The target was the bacterial large ribosomal subunit protein uL22.

Target sequence: MKAFLKNYRQSPRKVRLVADLIKGNRVAQAFTQLKALPRRASGPIEQLLASAVANAKNSGISPENLYVENVTVNKGIVMKRSMPRARGSASRINKRTSHIMLTLIEKTVEKKAKKVSKTDKVEKKEKVVKKSKVTKKPEVKAEN

Starting minibinder: NAARVLARARRRIQVLRNIRNWLVRLRRERAAAGGSDDDDDDIDDFIEEIERHASYTAIRGREIAEKIIAAANQ

The predicted pose of the binder on its target:
């Protein structure tokens, strides 16, 4: 399950920060983070995530089992512009773009309930250490 | 309903705080690994933007809730 966006008009460095944030998270958590962020890149990445989820649904995969496997940000085309300056010289500006590829992975909903519903979460920290997430973010429930 | 507005604002602020904390840790990790100055500037800009947005969310949530309460008293 993947989706791809070419030549998004933002430098790869800025896009990578948002990409790194959502990598490894549940799709639902990633949407929650992207909707909360005030970044320009959050919108296109959210659309890209929605497209990847739609592709997975077309393949018969439940969105609840999907995690963001990876979000790859590569350098896209660089649009070179000349800007007139005082003193009669032109300066070059580079308008960078990014290629963004988002990949989902299906993980079966395993017995996380075992370690979440039974314990006060002390042992759960041992399992989280191997994940890419530094802090386990609270799950956001749709409680409106 | 004013309570729902405030609860939504609190949830969004908590999400933003969690992201901000992640960025602070990321900056610390990159500094330890010898990251570039440009990376630090981008992370700092992101943190500042999140902090401003969390503050705005809190203020706006209170304003909307107050308007709802005032309208109900009419």
């Amino acid at each position: 399950m993947k989706a791809f966006l070419k030549n998004y008009r933002q430098s790869p460095r800025k896009v990578r920060l948002v990409a790194d944030l959502i990598k490894g998270n549940r799709v639902a958590q990633a949407f929650t983070q992207l909707k909360a962020l005030p970044r320009r890149a959050s919108g296109p990445i959210e659309q890209l995530l929605a497209s990847a989820v739609a592709n997975a649904k077309n393949s018969g995969i439940s969105p609840e089992n999907l995690y963001v496997e990876n979000v790859t940000v590569n350098k896209g085309i660089v649009m070179k512009r000349s800007m007139p300056r005082a003193r009669g010289s032109a300066s070059r500006i580079n308008k960078r773009t990014s290629h963004i590829m988002l990949t989902l992975i299906e993980k079966t909903v395993e017995k996380k309930a075992k370690k979440v519903s039974k314990t006060d979460k002390v042992e759960k920290k041992e399992k989280v250490v191997k994940k890419s997430k530094v802090t386990k973010k609270p799950e956001v429930k749709a409680e409106n | 309903n004013a309570a729902r507005v405030l609860a939504r604002a609190r949830r969004r602020i908590q999400v933003l705080r969690n992201i901000r904390n992640w960025l602070v840790r990321l900056r610390r990790e990159r500094a330890a690994a010898g990251g570039s100055d440009d990376d630090d500037d981008d992370i700092d800009d992101f943190i500042e933007e999140i902090e401003r947005h969390a503050s705005y969310t809190a203020i706006r949530g209170r304003e909307i809730a107050e308007k709802i309460i005032a309208a109900a008293n009419q």

All structures and binding changes described here were computed, and none was measured in the lab.

Once Arg25Asn, Arg30Tyr and Phe46Arg were introduced in the first trial, the predicted interaction weakened drastically, and the binder could no longer be placed reliably. On binder helix 1, Arg25 had made no consistent contact, while Arg30 had formed a salt bridge with target Asp20. Phe46, on helix 2, had rested against the target's Leu17, Val18, Leu37 and Arg39. An arginine would plausibly suit that greasy, positively bordered patch poorly, but the three mutations could not be judged separately.

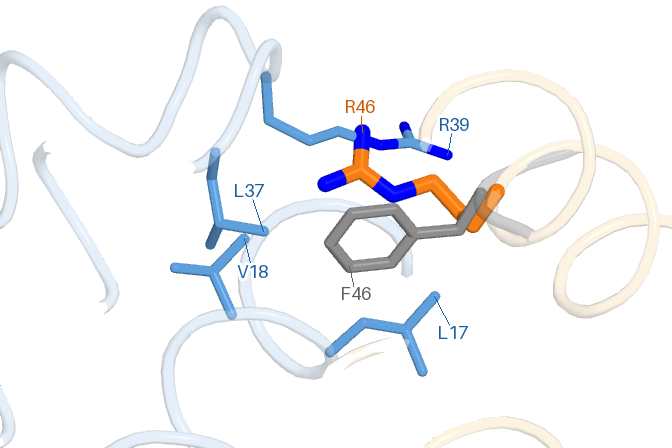
Phe46Arg overlaid on the earlier pose, with the old side chain in gray, the new one in orange and target Leu17, Val18, Leu37 and Arg39 in blue. Only one of the repeated predictions is pictured each time, with dashes for its possible hydrogen bonds; the text goes by what most predictions agree on, which may be fewer bonds.

With Leu26Lys, Glu29Arg and Asp39Glu included, the binder was predicted to outbind the starting design, and it became the incumbent. Leu26, on helix 1, had only grazed target Leu17, whereas the lysine formed a salt bridge with target Asp20, which binder Arg30 gave up. Binder position 29 made no lasting contact either way, and position 39 still just brushed target Arg13. Lys26 may have been a better-placed partner for Asp20, though it was not tested alone.

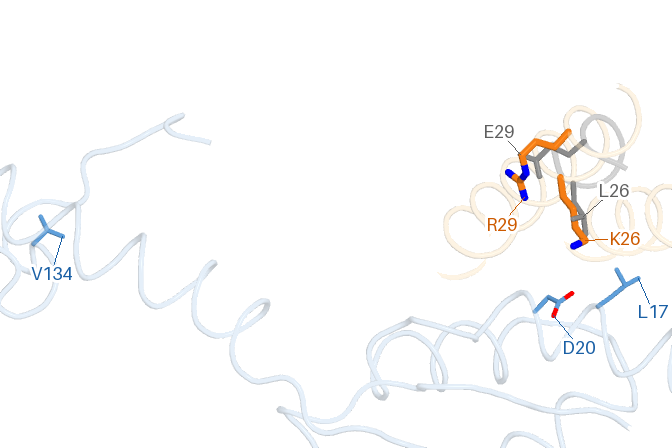
Leu26Lys and Glu29Arg, with target Leu17, Asp20 and Val134.

Ile19Leu plus Glu49His, set against the incumbent, came out weaker in the prediction. The leucine kept the isoleucine's contacts with target Leu21, Gln33 and Leu37. On helix 2, His49 still lay against target Pro38 and hydrogen-bonded to its backbone, but Glu49's salt bridge to target Arg39 was gone. Binder Asp45 picked up that arginine, and Phe46 reached target Leu21. These gains may not have made up for the glutamate, or the leucine may have fitted less well.

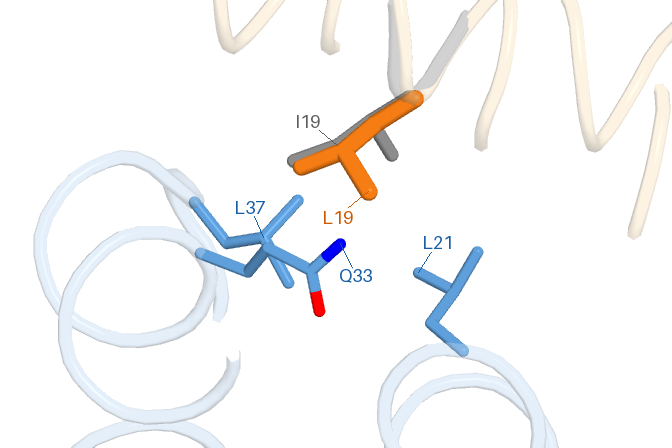
Ile19Leu, with target Leu21, Gln33 and Leu37.

As a result of Arg12Lys and Ile43Asp, predicted affinity was lost. Binder Lys12 leaned on target Ala36 as the arginine had, and binder position 43 remained at the fringe of target Leu17, so the contacts did not explain the drop. One possibility was that aspartate, a poor helix former, was unwelcome in an already acidic stretch of helix 2.

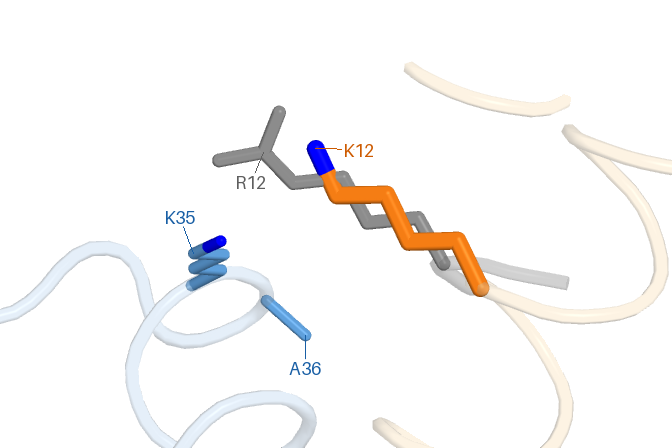
Arg12Lys, with target Lys35 and Ala36.

The model suggested that Asp38Asn, Ile43Lys and Ile50Leu left affinity lower than before. Binder positions 38 and 43 lost their faint contacts with target Arg13 and Leu17, respectively. Ile50 had sat against target Leu37, while the leucine only skimmed Leu37 and Pro38. Binder Arg12 gained a hydrogen bond to the backbone of target Ala36. Helix 2 thus loosened at several points, and its reduced negative charge may also have mattered against this basic surface.

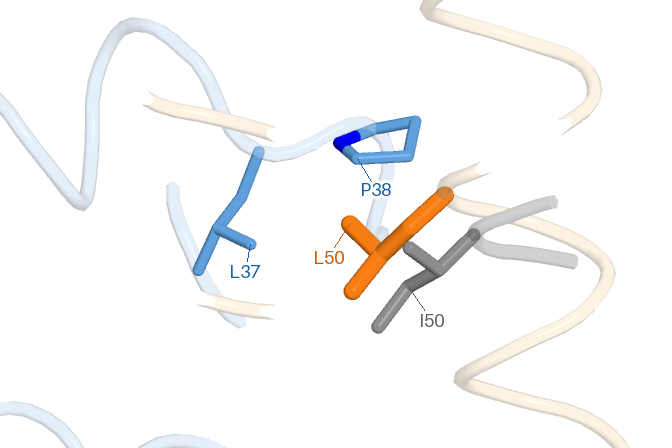
Ile50Leu, with target Leu37 and Pro38.

As far as predicted binding went, Val15Thr was neutral, and the incumbent stayed. Threonine has nearly the same branched shape as valine, and it kept this helix 1 position's contacts with target Thr32, Gln33 and Ala36. That partly polar patch apparently accepted a hydroxyl in place of a methyl without rewarding it.

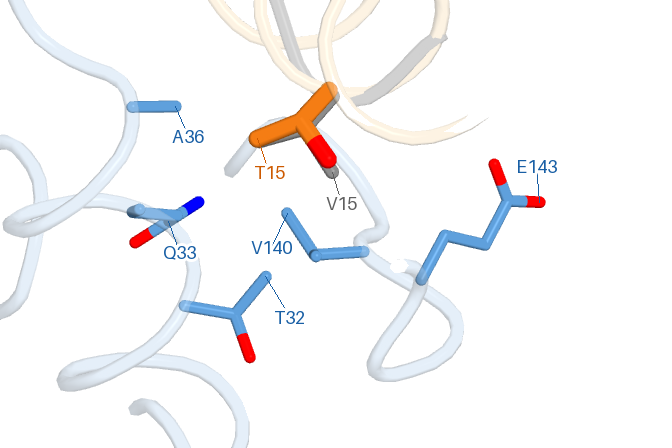
Val15Thr, with the old binder overlaid on the new pose, near target Thr32, Gln33 and Ala36.

Once Ile50Val was introduced, the modelled interaction persisted essentially unaltered, so the isoleucine was retained. The valine, shorter by a carbon, only just reached target Leu37, where the isoleucine had made firm contact. A snug fit at this spot therefore seemed to be worth little by itself.

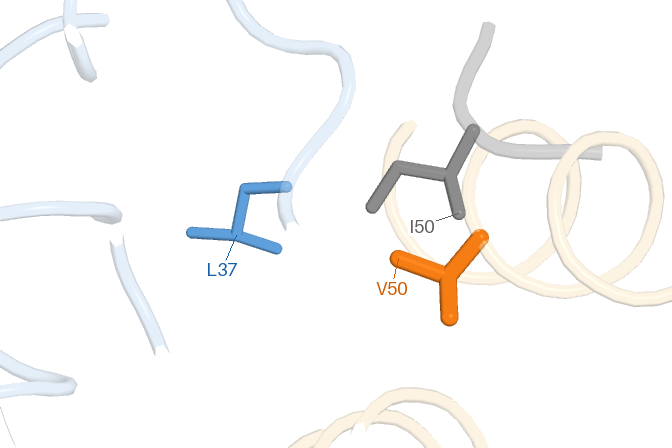
Ile50Val, with target Leu37.

With Arg12Phe and Leu16Lys included, the binder was expected to underperform the incumbent. Both sat on helix 1, where Arg12 had touched target Ala36 and Leu16 had covered Ala36 and Leu37. The phenylalanine found no stable partner, and the lysine kept only Ala36. Binder Ile50 also shifted from target Leu37 to Pro38. Poorer coverage of the target's nonpolar Ala36 and Leu37 was a plausible cause.

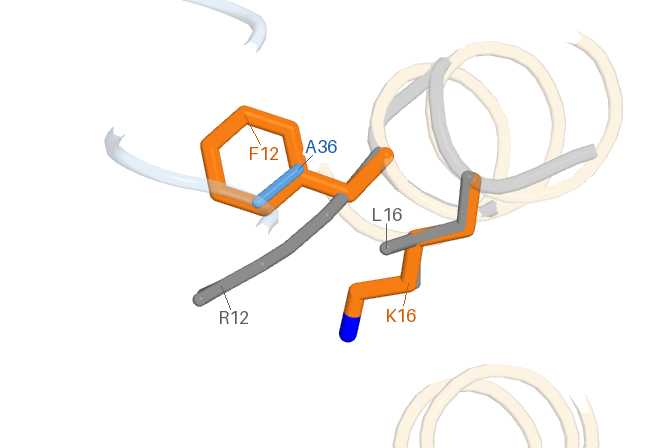
Leu16Lys and Arg12Phe, with the old binder overlaid on the new pose, near target Ala36.

Ile19Glu plus Phe46Gln, compared with the incumbent, was predicted to be far weaker, with no trustworthy binding arrangement. Binder Ile19 had contacted target Leu21, Gln33 and Leu37, and Phe46 had met the same Leu37 from the other helix, along with Leu17, Val18 and Arg39. Making both polar probably stripped the interface of its hydrophobic core, though this trial could not divide the cost between them.

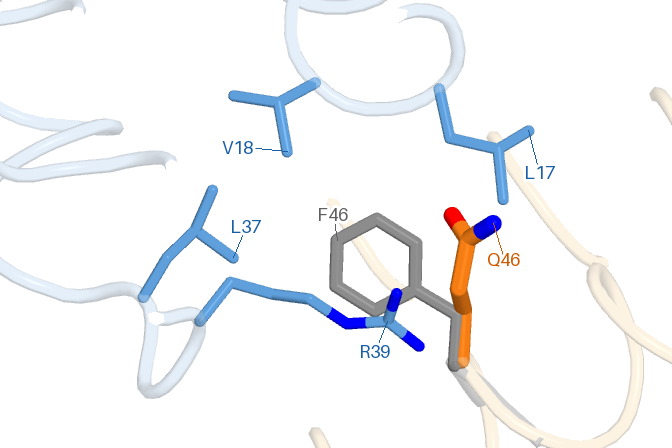
Phe46Gln overlaid on the earlier pose, with target Leu17, Val18, Leu37 and Arg39.

As a result of Leu16Glu, Asp42Asn and Glu49Ala, computed affinity fell. Binder Glu16 hardly reached target Ala36 and had let go of Leu37. On helix 2, Asn42 touched target Arg13 and Leu17, but made a hydrogen bond to the Arg13 backbone in place of the aspartate's salt bridge. Ala49 lost the salt bridge to target Arg39 and most of the contact with Pro38. Although binder Lys26 gained contact with target Leu17, the lost charge pairs and nonpolar cover probably outweighed it.

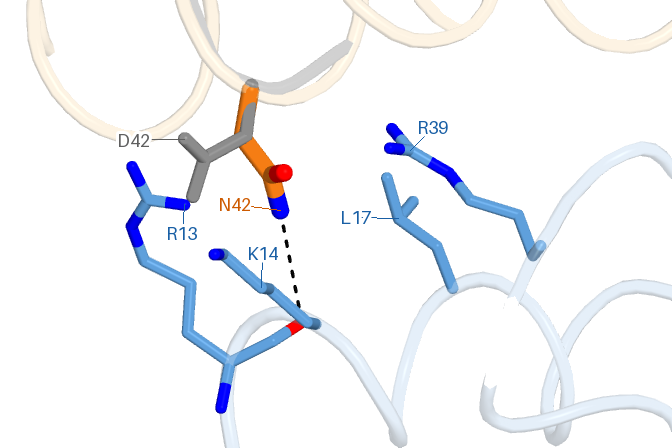
Asp42Asn, with target Arg13, Lys14, Leu17 and Arg39.

The model suggested that Asp40Leu and Ile64Arg left affinity higher than before, and both were carried forward in the new incumbent. Neither helix 2 position made a sustained contact with the target, before or after. The one contact gained was between binder Lys26 and target Leu17, which had also appeared in the previous trial and so explained little. The benefit may have been indirect, since leucine favors a helix more than aspartate does and would ease the crowding of negative charges there.

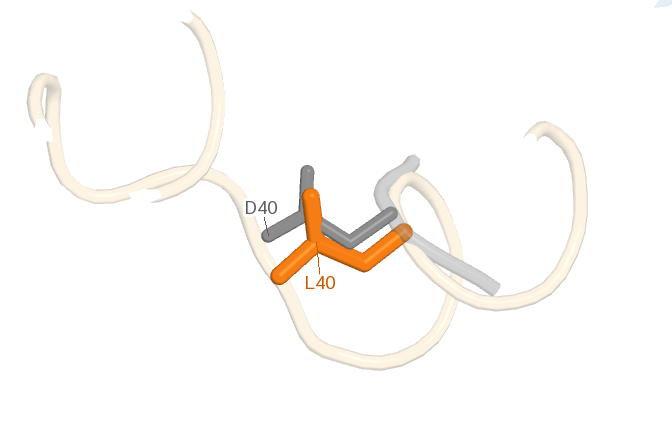
Asp40Leu, with no target residue near enough to be drawn.

As far as predicted binding went, Phe46Asn was severely detrimental, leaving the binder without a dependable position on the target. This single mutation isolated the role of the ring. A small polar amide presumably could neither cover target Leu17, Val18 and Leu37 nor offer a broad face to target Arg39.

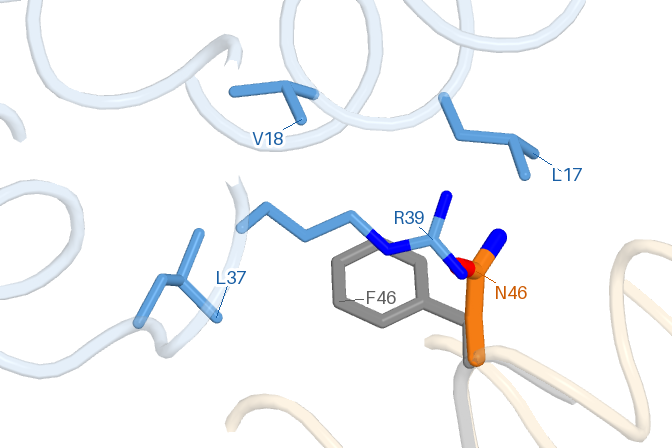
Phe46Asn overlaid on the earlier pose, with target Leu17, Val18, Leu37 and Arg39.

Once Phe46His and Glu49Tyr were introduced, the predicted interaction weakened sharply, and again no credible complex emerged. Histidine kept a ring at binder position 46, but a smaller and more polar one for the nonpolar patch around target Leu17 and Leu37. Tyrosine could not supply the charge that Glu49, lying against target Pro38, had paired with target Arg39. Either change, or both, could have been responsible.

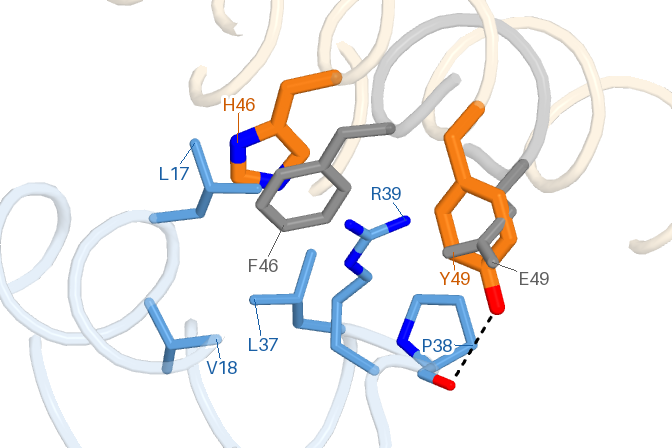
Phe46His and Glu49Tyr, with target Leu17, Val18, Leu37, Pro38 and Arg39.

With Leu16Trp, Glu39Asp and Asp42Ile included, the binder was predicted to fall far short of the incumbent. Binder Trp16 stayed on target Ala36 and hydrogen-bonded to its backbone. Ile42 touched target Arg13 and Leu17, binder Asp39 took over the salt bridge to Arg13, and binder Ile43 settled against Leu17. However, binder Val15 lost target Ala36 and Ile50 lost target Leu37. The bulky tryptophan may have pried that end of the interface apart, or position 42 may have needed its acid, but the contacts did not clearly account for so large a drop.

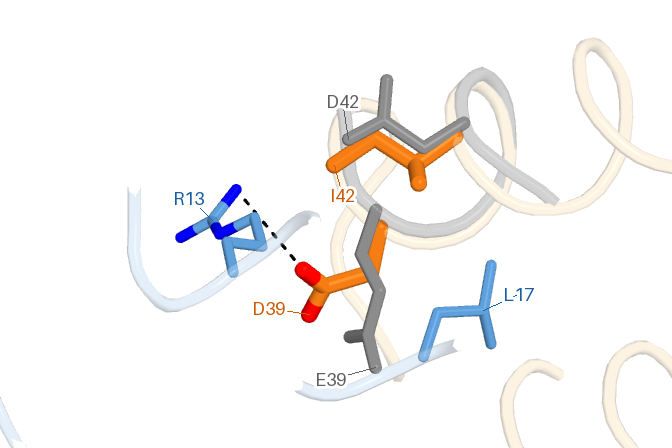
Asp42Ile and Glu39Asp, with the old binder overlaid on the new pose, near target Arg13 and Leu17.

Asp42Glu, measured only by prediction against the incumbent, was stronger, and it became the new incumbent. The aspartate had touched target Arg13 and formed a salt bridge with it. The glutamate lay along target Arg13, Lys14 and Leu17 and paired with target Arg39 instead, while binder Ile43 also came to rest on Leu17. The extra methylene apparently let the side chain cover more surface while delivering the same charge to a different arginine.

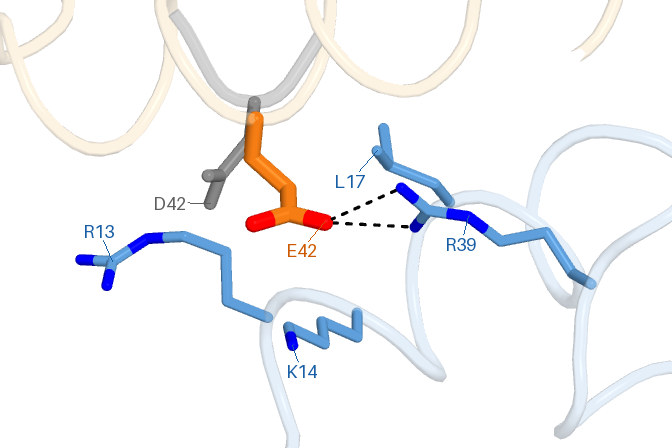
Asp42Glu, with target Arg13, Lys14, Leu17 and Arg39.

As a result of Phe46Gln, a great deal of predicted affinity was lost, and the binder could not be docked with any certainty. Glutamine was thus damaging even without the earlier Ile19Glu. Though longer than asparagine, it was still polar, and it seemingly could not stand in for the phenylalanine against target Leu17, Val18, Leu37 and Arg39.

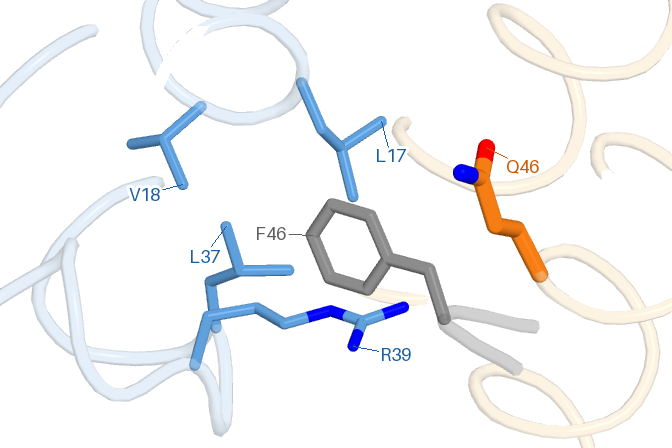
Phe46Gln, with target Leu17, Val18, Leu37 and Arg39.

The best design overall carried Leu26Lys, Glu29Arg, Asp39Glu, Asp40Leu, Asp42Glu and Ile64Arg. It was predicted to bind far better than the starting design, with a confidently modelled interface.

Final sequence: NAARVLARARRRIQVLRNIRNWLVRKRRRRAAAGGSDDELDEIDDFIEEIERHASYTAIRGRERAEKIIAAANQ

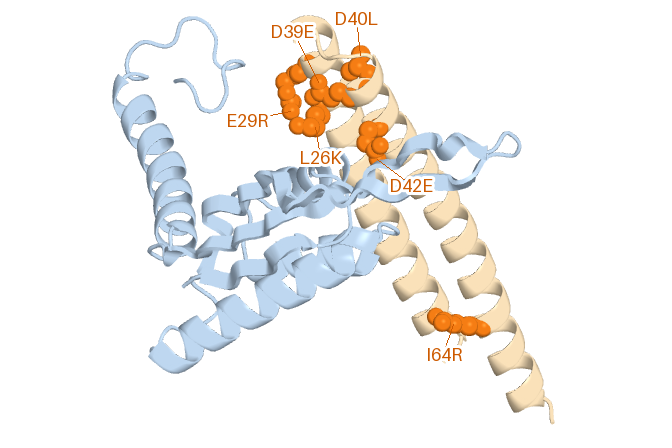
The final complex, with the target in pale blue, the binder in pale orange and the side chains that differ from the start as orange spheres.

Above all, the predictions favored a large hydrophobic ring at binder position 46, with phenylalanine covering target Leu17, Val18 and Leu37 beside Arg39. Every variant with a polar or charged residue there lost its reliable binding mode. Around it, the best design kept nonpolar side chains: Ile19 against target Leu21 and Leu37, Leu16 on target Ala36, and Ile43 on target Leu17. Binder Trp22 on target Asp20 and Leu21, and His53 on target Pro38, completed the surface but were never varied. Position 15 tolerated threonine, and position 50 tolerated valine.

At the rim, the predictions favored complementary charges with enough reach: glutamates at binder positions 42 and 49 for target Arg39, and lysine at 26 for target Asp20. Of these, only Glu42 was shown to help on its own. The main thing to avoid was polarity at position 46. Removing the acids at 42 or 49, or putting charge at 16, 19 or 43 or bulk at 16, also went with weaker predicted binding, although always alongside other mutations.